Interviewer: The target is a DUF488 domain-containing protein.

Target sequence: MTDRIRTRRIHDPVSDDDGYRVLVDRVWPRGISKQAAALDEWCRELAPSTELRKWFGHDPERWQGFREAYRDELAQCPEALSRLMEQMEKGRVTLLYSASDREHNQAVVLAEVLAQEWAETMGPNESSSPVCYADQVRDTGANRG

Starting minibinder: NPILFHYLVMLYFLYFKFARLGYLKEAEEVKKILEYLEKIKDFKLKTEVAVFYAKKYKKIMEEKEAQ

This is the structural model for those sequences.
Amino acid sequence: MTDRIRTRRIHDPVSDDDGYRVLVDRVWPRGISKQAAALDEWCRELAPSTELRKWFGHDPERWQGFREAYRDELAQCPEALSRLMEQMEKGRVTLLYSASDREHNQAVVLAEVLAQEWAETMGPNESSSPVCYADQVRDTGANRG
Amino acid sequence: NPILFHYLVMLYFLYFKFARLGYLKEAEEVKKILEYLEKIKDFKLKTEVAVFYAKKYKKIMEEKEAQ
């Protein structure tokens, strides 16, 4: 996965390495002010539908069903995805979420979709040398918790 | 359809990038193509048009970046 996209919980401290900070929840998270969140964008358009979010309920047994349904919803939003991809060209984009499960949430799925479309759109012009994306993601504290 | 989705993403991406880099003529051309695509109901035709213009404008962007 490219180092231009990552996920972080919105309640984590803001990092200088976050770049463009985008909240992908439909409803404002409890327990954090707009000032403390330091968002560049609140993207409700790419958040899962209310119905899908409620159905998922962060139930691990529903994760694969959630991934498939949410990818179908994202397939209806090419303009919003492209706008974030254009931000990825300018620098890192950090997708923020409020869920406590850091591995099974909508931001993880969205990051996968964006990384895939980024790789297919940028082609050979952007992949001229190897980059240790896993080490960079780990070193930036994306999974501190 | 993953093919149509991919090329629509590419066209919107090119629109935003042309606009950001100041290539306003090309940005407007891609915007009009996206508006035209929204009106196409035949899925097969829509995909063919999206593929054609996405490839055309990707090449134009690459030529501008090579300058």

Every structure and effect on binding here is a computed prediction about the interface, not a measurement.

What does F16D do in the binder's first helix?

Designer: Predicted affinity decreases sharply. Phe16 lies against the target's Glu79, Ser82, Arg83 and Glu86, and with aspartate the binder has no reliable placement. The edit probably both removes a broad packing surface and brings negative charge near the glutamates. The start remains the working design.

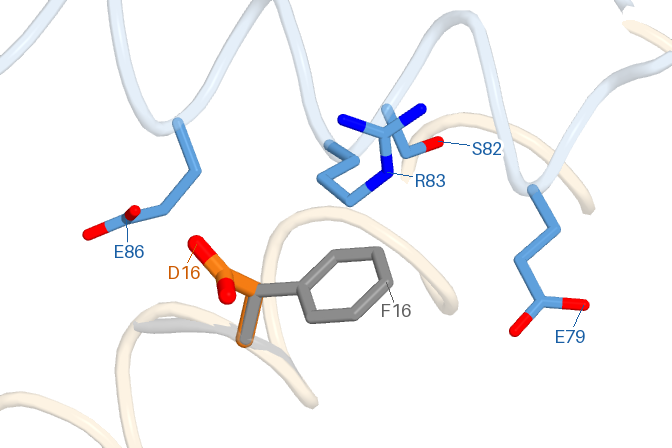
F16D laid onto the earlier pose, with the old side chain gray, the new one orange, and target Glu79, Ser82, Arg83 and Glu86 blue. These views use one predicted model apiece and draw its polar contacts as dashes; the discussion ignores those that don't recur across predictions.

Interviewer: And K17R+R20Q, further along that helix?

Designer: This mutant scores far below the working design. The binder's Lys17 forms a salt bridge with target Glu89, and its Arg20 with Glu86 and Glu89. After the edits, the pose is uncertain. Losing Arg20's charge is a plausible cause, but the two effects can't be separated.

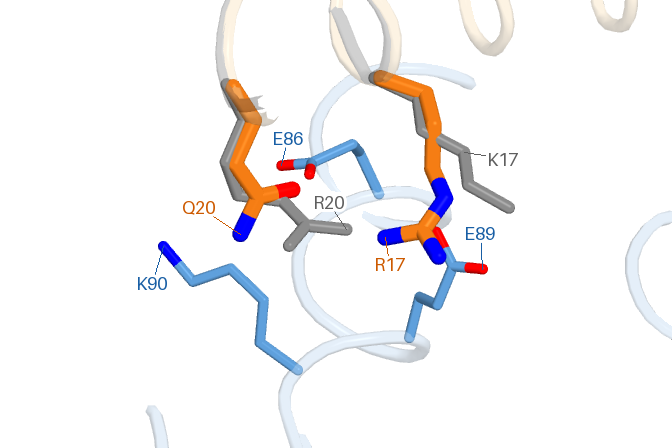
K17R+R20Q laid onto the earlier pose, beside target Glu86, Glu89 and Lys90.

Interviewer: What about P2A+K44E, in the first and third helices?

Designer: The calculation favors the pair, which enters the working design. Neither position touches the target consistently, before or after. The binder shifts, but the contacts don't explain the gain.

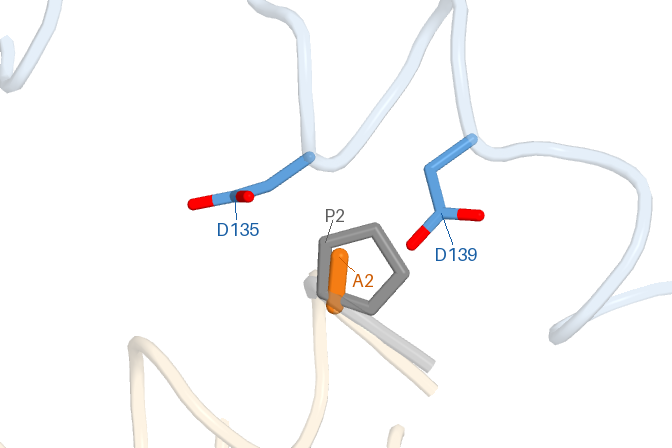
P2A near target Asp135 and Asp139, with the old binder laid onto the new pose.

Interviewer: How does F5M fare, early in the first helix?

Designer: It scores below the working design. Phe5 rests against target Ala75, Pro78, Leu81 and Glu117, while methionine keeps only Ala75 and Glu117. The pose moves and binder Val9 reaches Leu81, but a flexible chain seems a poor substitute for the flat ring.

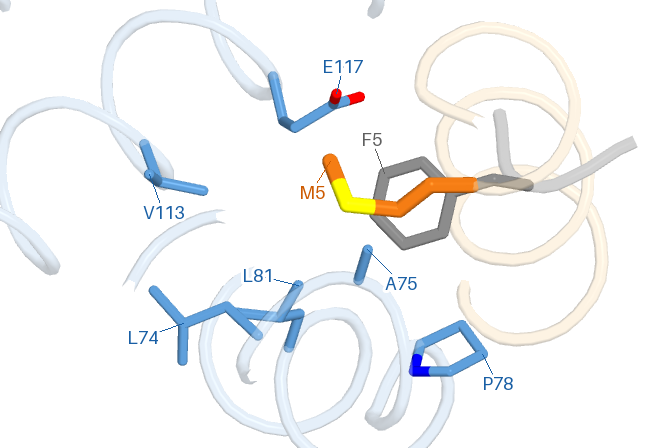
F5M among target Ala75, Pro78, Leu81 and Glu117.

Interviewer: What happens with F16E?

Designer: It is strongly disfavored by the calculation. The ring's packing gives way to no dependable binding mode. Glutamate is longer than aspartate, yet presumably meets the same repulsion from target Glu79 and Glu86.

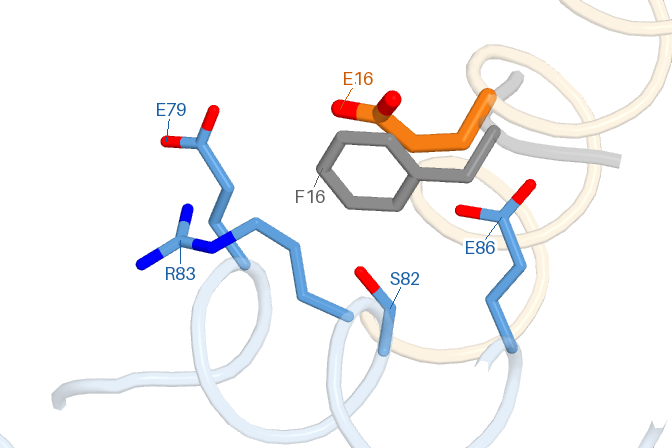
F16E beside target Glu79, Ser82, Arg83 and Glu86.

Interviewer: And N1W+K58R, at the binder's N-terminus and in its third helix?

Designer: Predicted affinity is about the same, so neither is kept. Unlike Asn1, Trp1 settles against the target, at Arg71, Ala75 and Val113. Arg58 retains lysine's hydrogen bonds to the backbone of target Thr121 and Gly123, and also touches Asn125. The pose shifts and binder Met10 leaves Thr121, perhaps offsetting those additions.

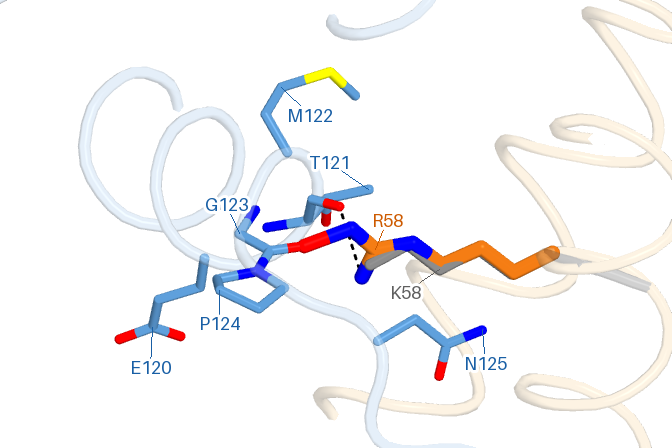
K58R near target Thr121, Gly123 and Asn125, with the old binder laid onto the new pose.

Interviewer: What does R20W do?

Designer: Predicted affinity decreases steeply. Arg20 lies along target Glu86 and Lys90 while pairing with Glu86 and Glu89, and the mutant can't be placed with confidence. Tryptophan offers those glutamates no charge, and its rigid bulk may fit badly.

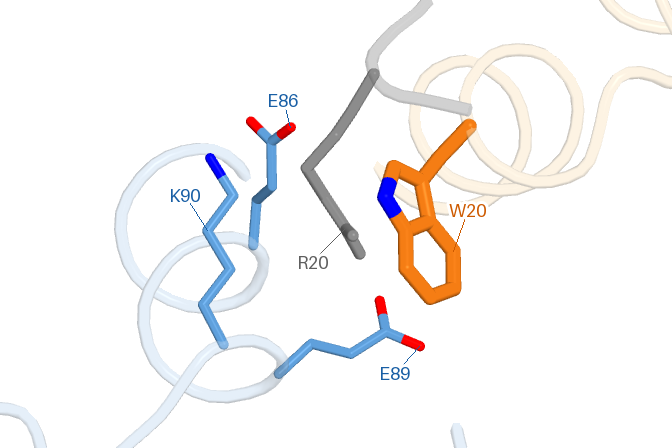
R20W beside target Glu86, Glu89 and Lys90.

Interviewer: And a small side chain there, R20A?

Designer: That is disfavored too, though less severely. Ala20 only grazes target Glu86, the salt bridges vanish, and binder Met10 loses target Thr121 as the pose moves. This suggests arginine contributes something of its own, since a replacement too small to clash still costs.

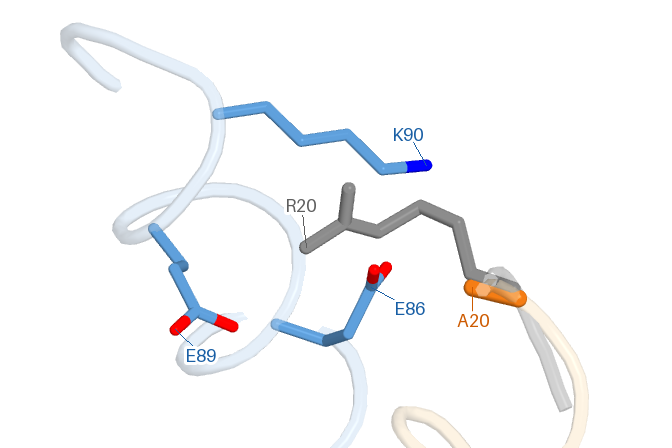
R20A with target Glu86, Glu89 and Lys90.

Interviewer: How about Y12M, midway along the first helix?

Designer: It scores far below the working design. Tyr12 covers target Pro78 and Glu79, whereas methionine leaves the pose unresolved. Aromatic rings often stack well on proline, which may be what is lost.

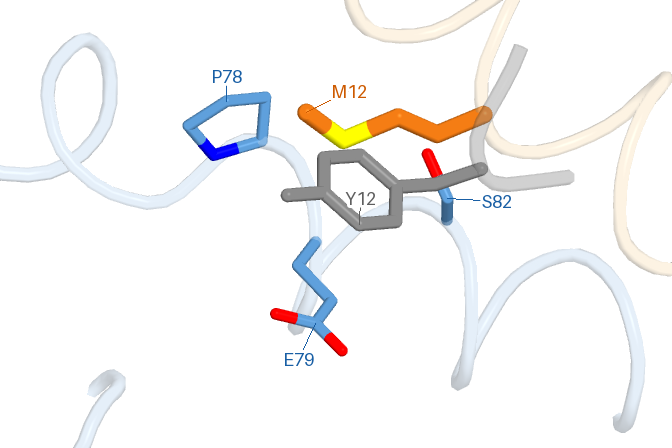
Y12M near target Pro78, Glu79 and Ser82.

Interviewer: What comes of I3N+R20Y, both in that helix?

Designer: The calculation strongly disfavors the pair, and no convincing pose emerges. Binder Ile3 has no stable target contact to lose, while tyrosine can't reproduce Arg20's salt bridges. That points toward position 20, although I3N may contribute.

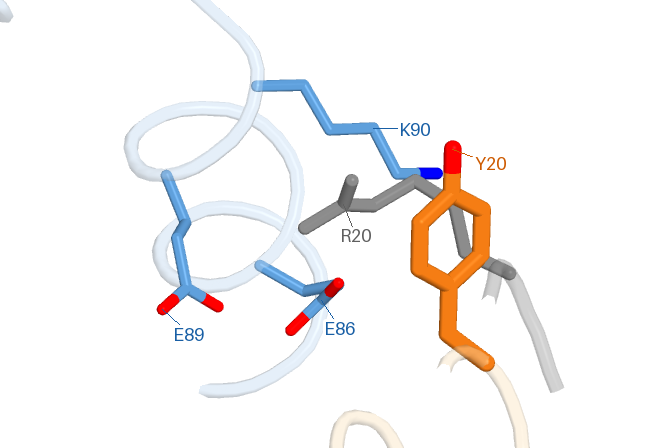
R20Y beside target Glu86, Glu89 and Lys90.

Interviewer: And F13A?

Designer: There is a large decrease in predicted affinity. From the middle of the first helix, Phe13 reaches target Met85, Glu86, Thr121 and Met122. With alanine, the binder's position is uncertain. A methyl group probably can't fill that partly hydrophobic space.

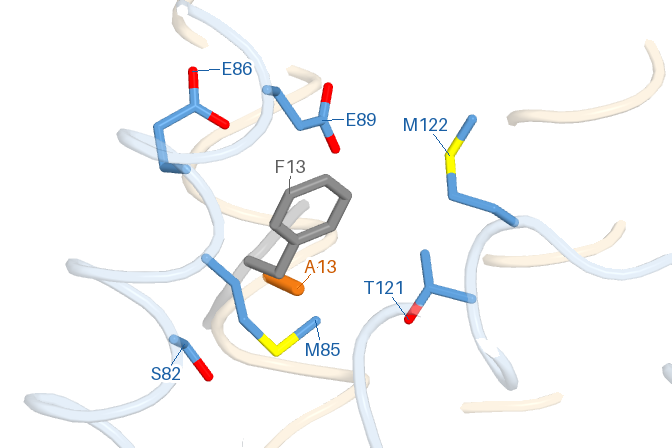
F13A among target Met85, Glu86, Thr121 and Met122.

Interviewer: What about L45K, in the third helix?

Designer: Predicted affinity increases, and the edit joins P2A+K44E in the working design. The pose shifts, but neither leucine nor lysine steadily engages the target, so the contacts offer no explanation.

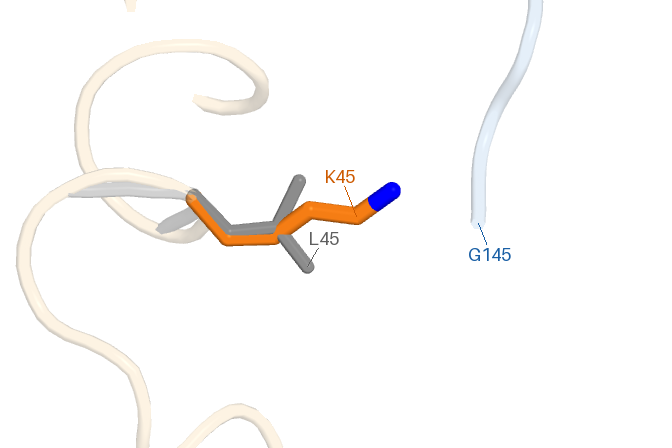
L45K and target Gly145, with the old binder laid onto the new pose.

Interviewer: Back in the first helix, what does H6K do?

Designer: It scores about level with the working design and isn't carried forward. His6 hydrogen-bonds to target Glu117 and leans on Glu120. Lysine gives up that hydrogen bond but stays against Glu120 and forms a salt bridge with it, apparently an even trade.

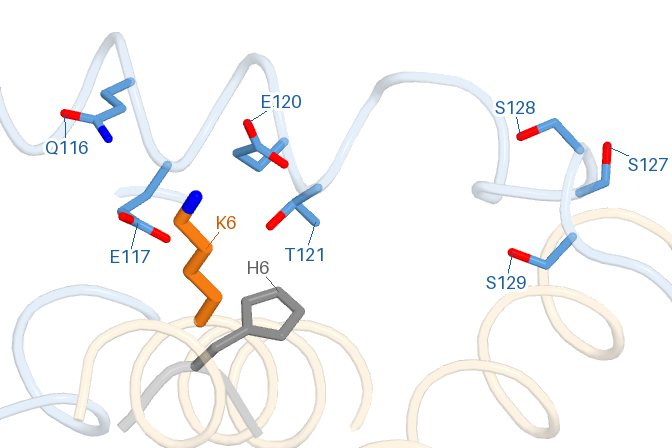
H6K near target Glu117 and Glu120.

Interviewer: And F52E, in the third helix?

Designer: This mutant scores above the working design and replaces it. Phe52 touches target Asp139, while Glu52 has no lasting contact and the binder repositions. A hydrophobic ring against a carboxylate may be worth little, but the reason for the gain is unclear.

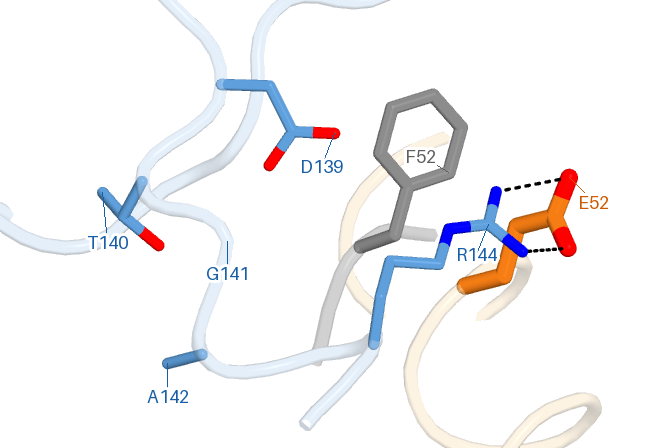
F52E near target Asp139, Thr140 and Arg144.

Interviewer: How does F5M behave on this background?

Designer: Again predicted affinity decreases. In a shifted pose, methionine holds target Ala75 and Glu117 but lacks the ring's contacts with Pro78 and Leu81. The third-helix edits don't appear to change this preference.

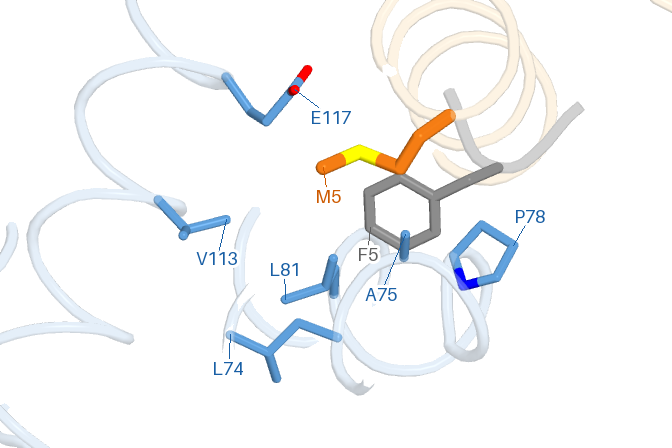
F5M with target Ala75, Pro78, Leu81 and Glu117.

Interviewer: What about Y12L?

Designer: It is heavily disfavored by the calculation. Leucine still meets target Pro78 and Glu79, as tyrosine does, but the pose changes and binder Leu8 loses Pro78. The contacts hardly explain so large a drop. Together with Y12M, it suggests that hydrophobicity alone can't replace tyrosine's shape or hydroxyl.

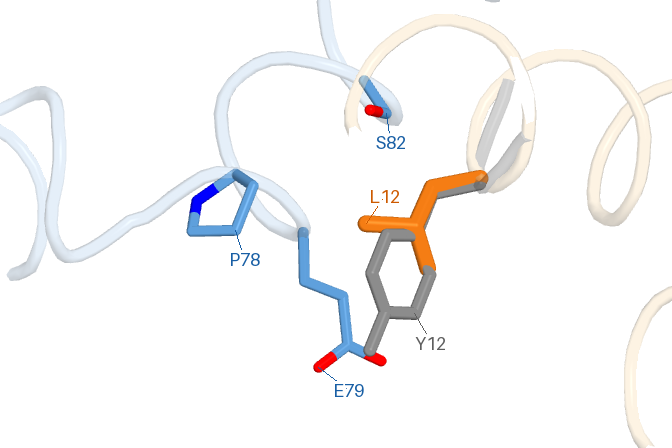
Y12L near target Pro78, Glu79 and Ser82, with the old binder laid onto the new pose.

Interviewer: And F5M+K59P?

Designer: The pair scores below the working design. Met5 again keeps only target Ala75 and Glu117. As the binder moves, its Val9 gains target Leu81 and its Phe16 loses Glu86. Position 59 has no steady contact either way. Proline could disturb the third helix, but F5M is already disfavored alone.

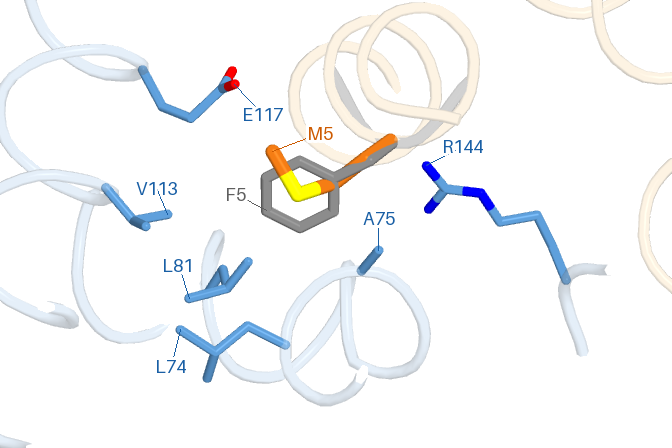
F5M near target Ala75, Leu81 and Glu117, with the old binder laid onto the new pose.

Interviewer: What does F5M+A54G give?

Designer: A decrease in predicted affinity. Here Met5 keeps target Ala75 and Leu81, losing Pro78 and Glu117. Binder Val9 picks up Leu81, and binder Arg20 parts from target Lys90. Position 54 makes no regular contact before or after, though glycine might loosen the third helix. In every F5M mutant, position 5 loses Pro78, a plausible common cause.

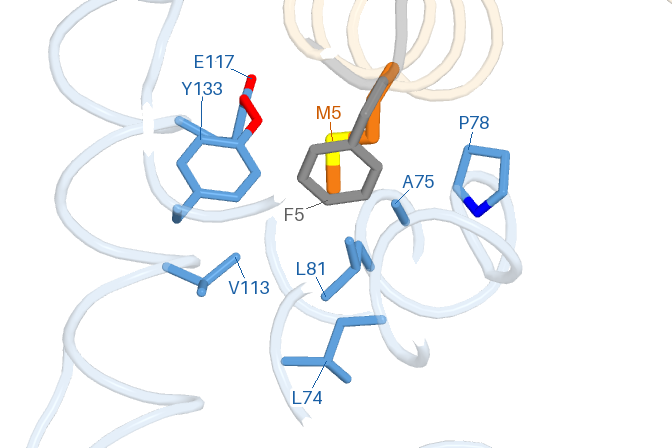
F5M beside target Ala75, Pro78, Leu81 and Glu117.

Interviewer: Which design comes out best overall?

Designer: The one carrying P2A+K44E+L45K+F52E. It scores far above the start, and its interface is confidently predicted.

Final sequence: NAILFHYLVMLYFLYFKFARLGYLKEAEEVKKILEYLEKIKDFEKKTEVAVEYAKKYKKIMEEKEAQ

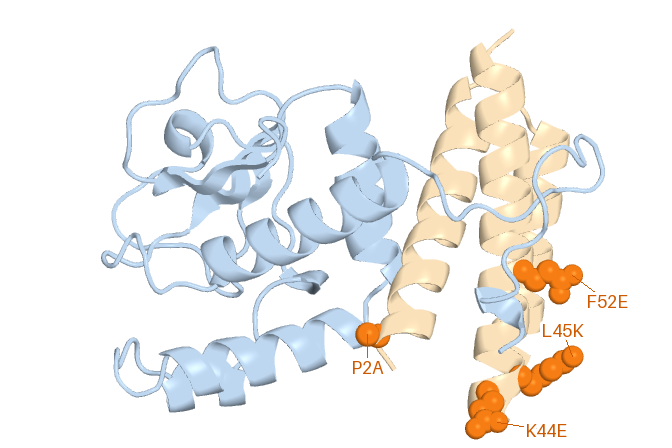
The whole final complex, with the target pale blue, the binder pale orange, and side chains that differ from the start as orange spheres.

Interviewer: So what does this target want from a binder?

Designer: The predictions favor a first helix that lays aromatic side chains across the target's helices. The binder's Phe5 covers target Pro78 and Leu81, its Tyr12 covers Pro78 and Glu79, its Phe13 meets Met85 and Met122, and its Phe16 spans Glu79 to Glu86. Beside them, the predictions favor binder Arg20, paired with target Glu86 and Glu89. Binder Lys17 also pairs with Glu89, though its contribution isn't isolated.

The binder's Leu8, Val9 and Met10 add modelled packing, its Lys58 hydrogen-bonds to the target backbone, and position 6 accepts histidine or lysine. The computed gains come from positions that end up with no steady target contact, so they offer no clear contact rule.

The predictions argue against acids at binder position 16, alanine at 13, methionine or leucine at 12, methionine at 5, and uncharged replacements at 20. They favor keeping the aromatic face and its neighboring positive charge intact.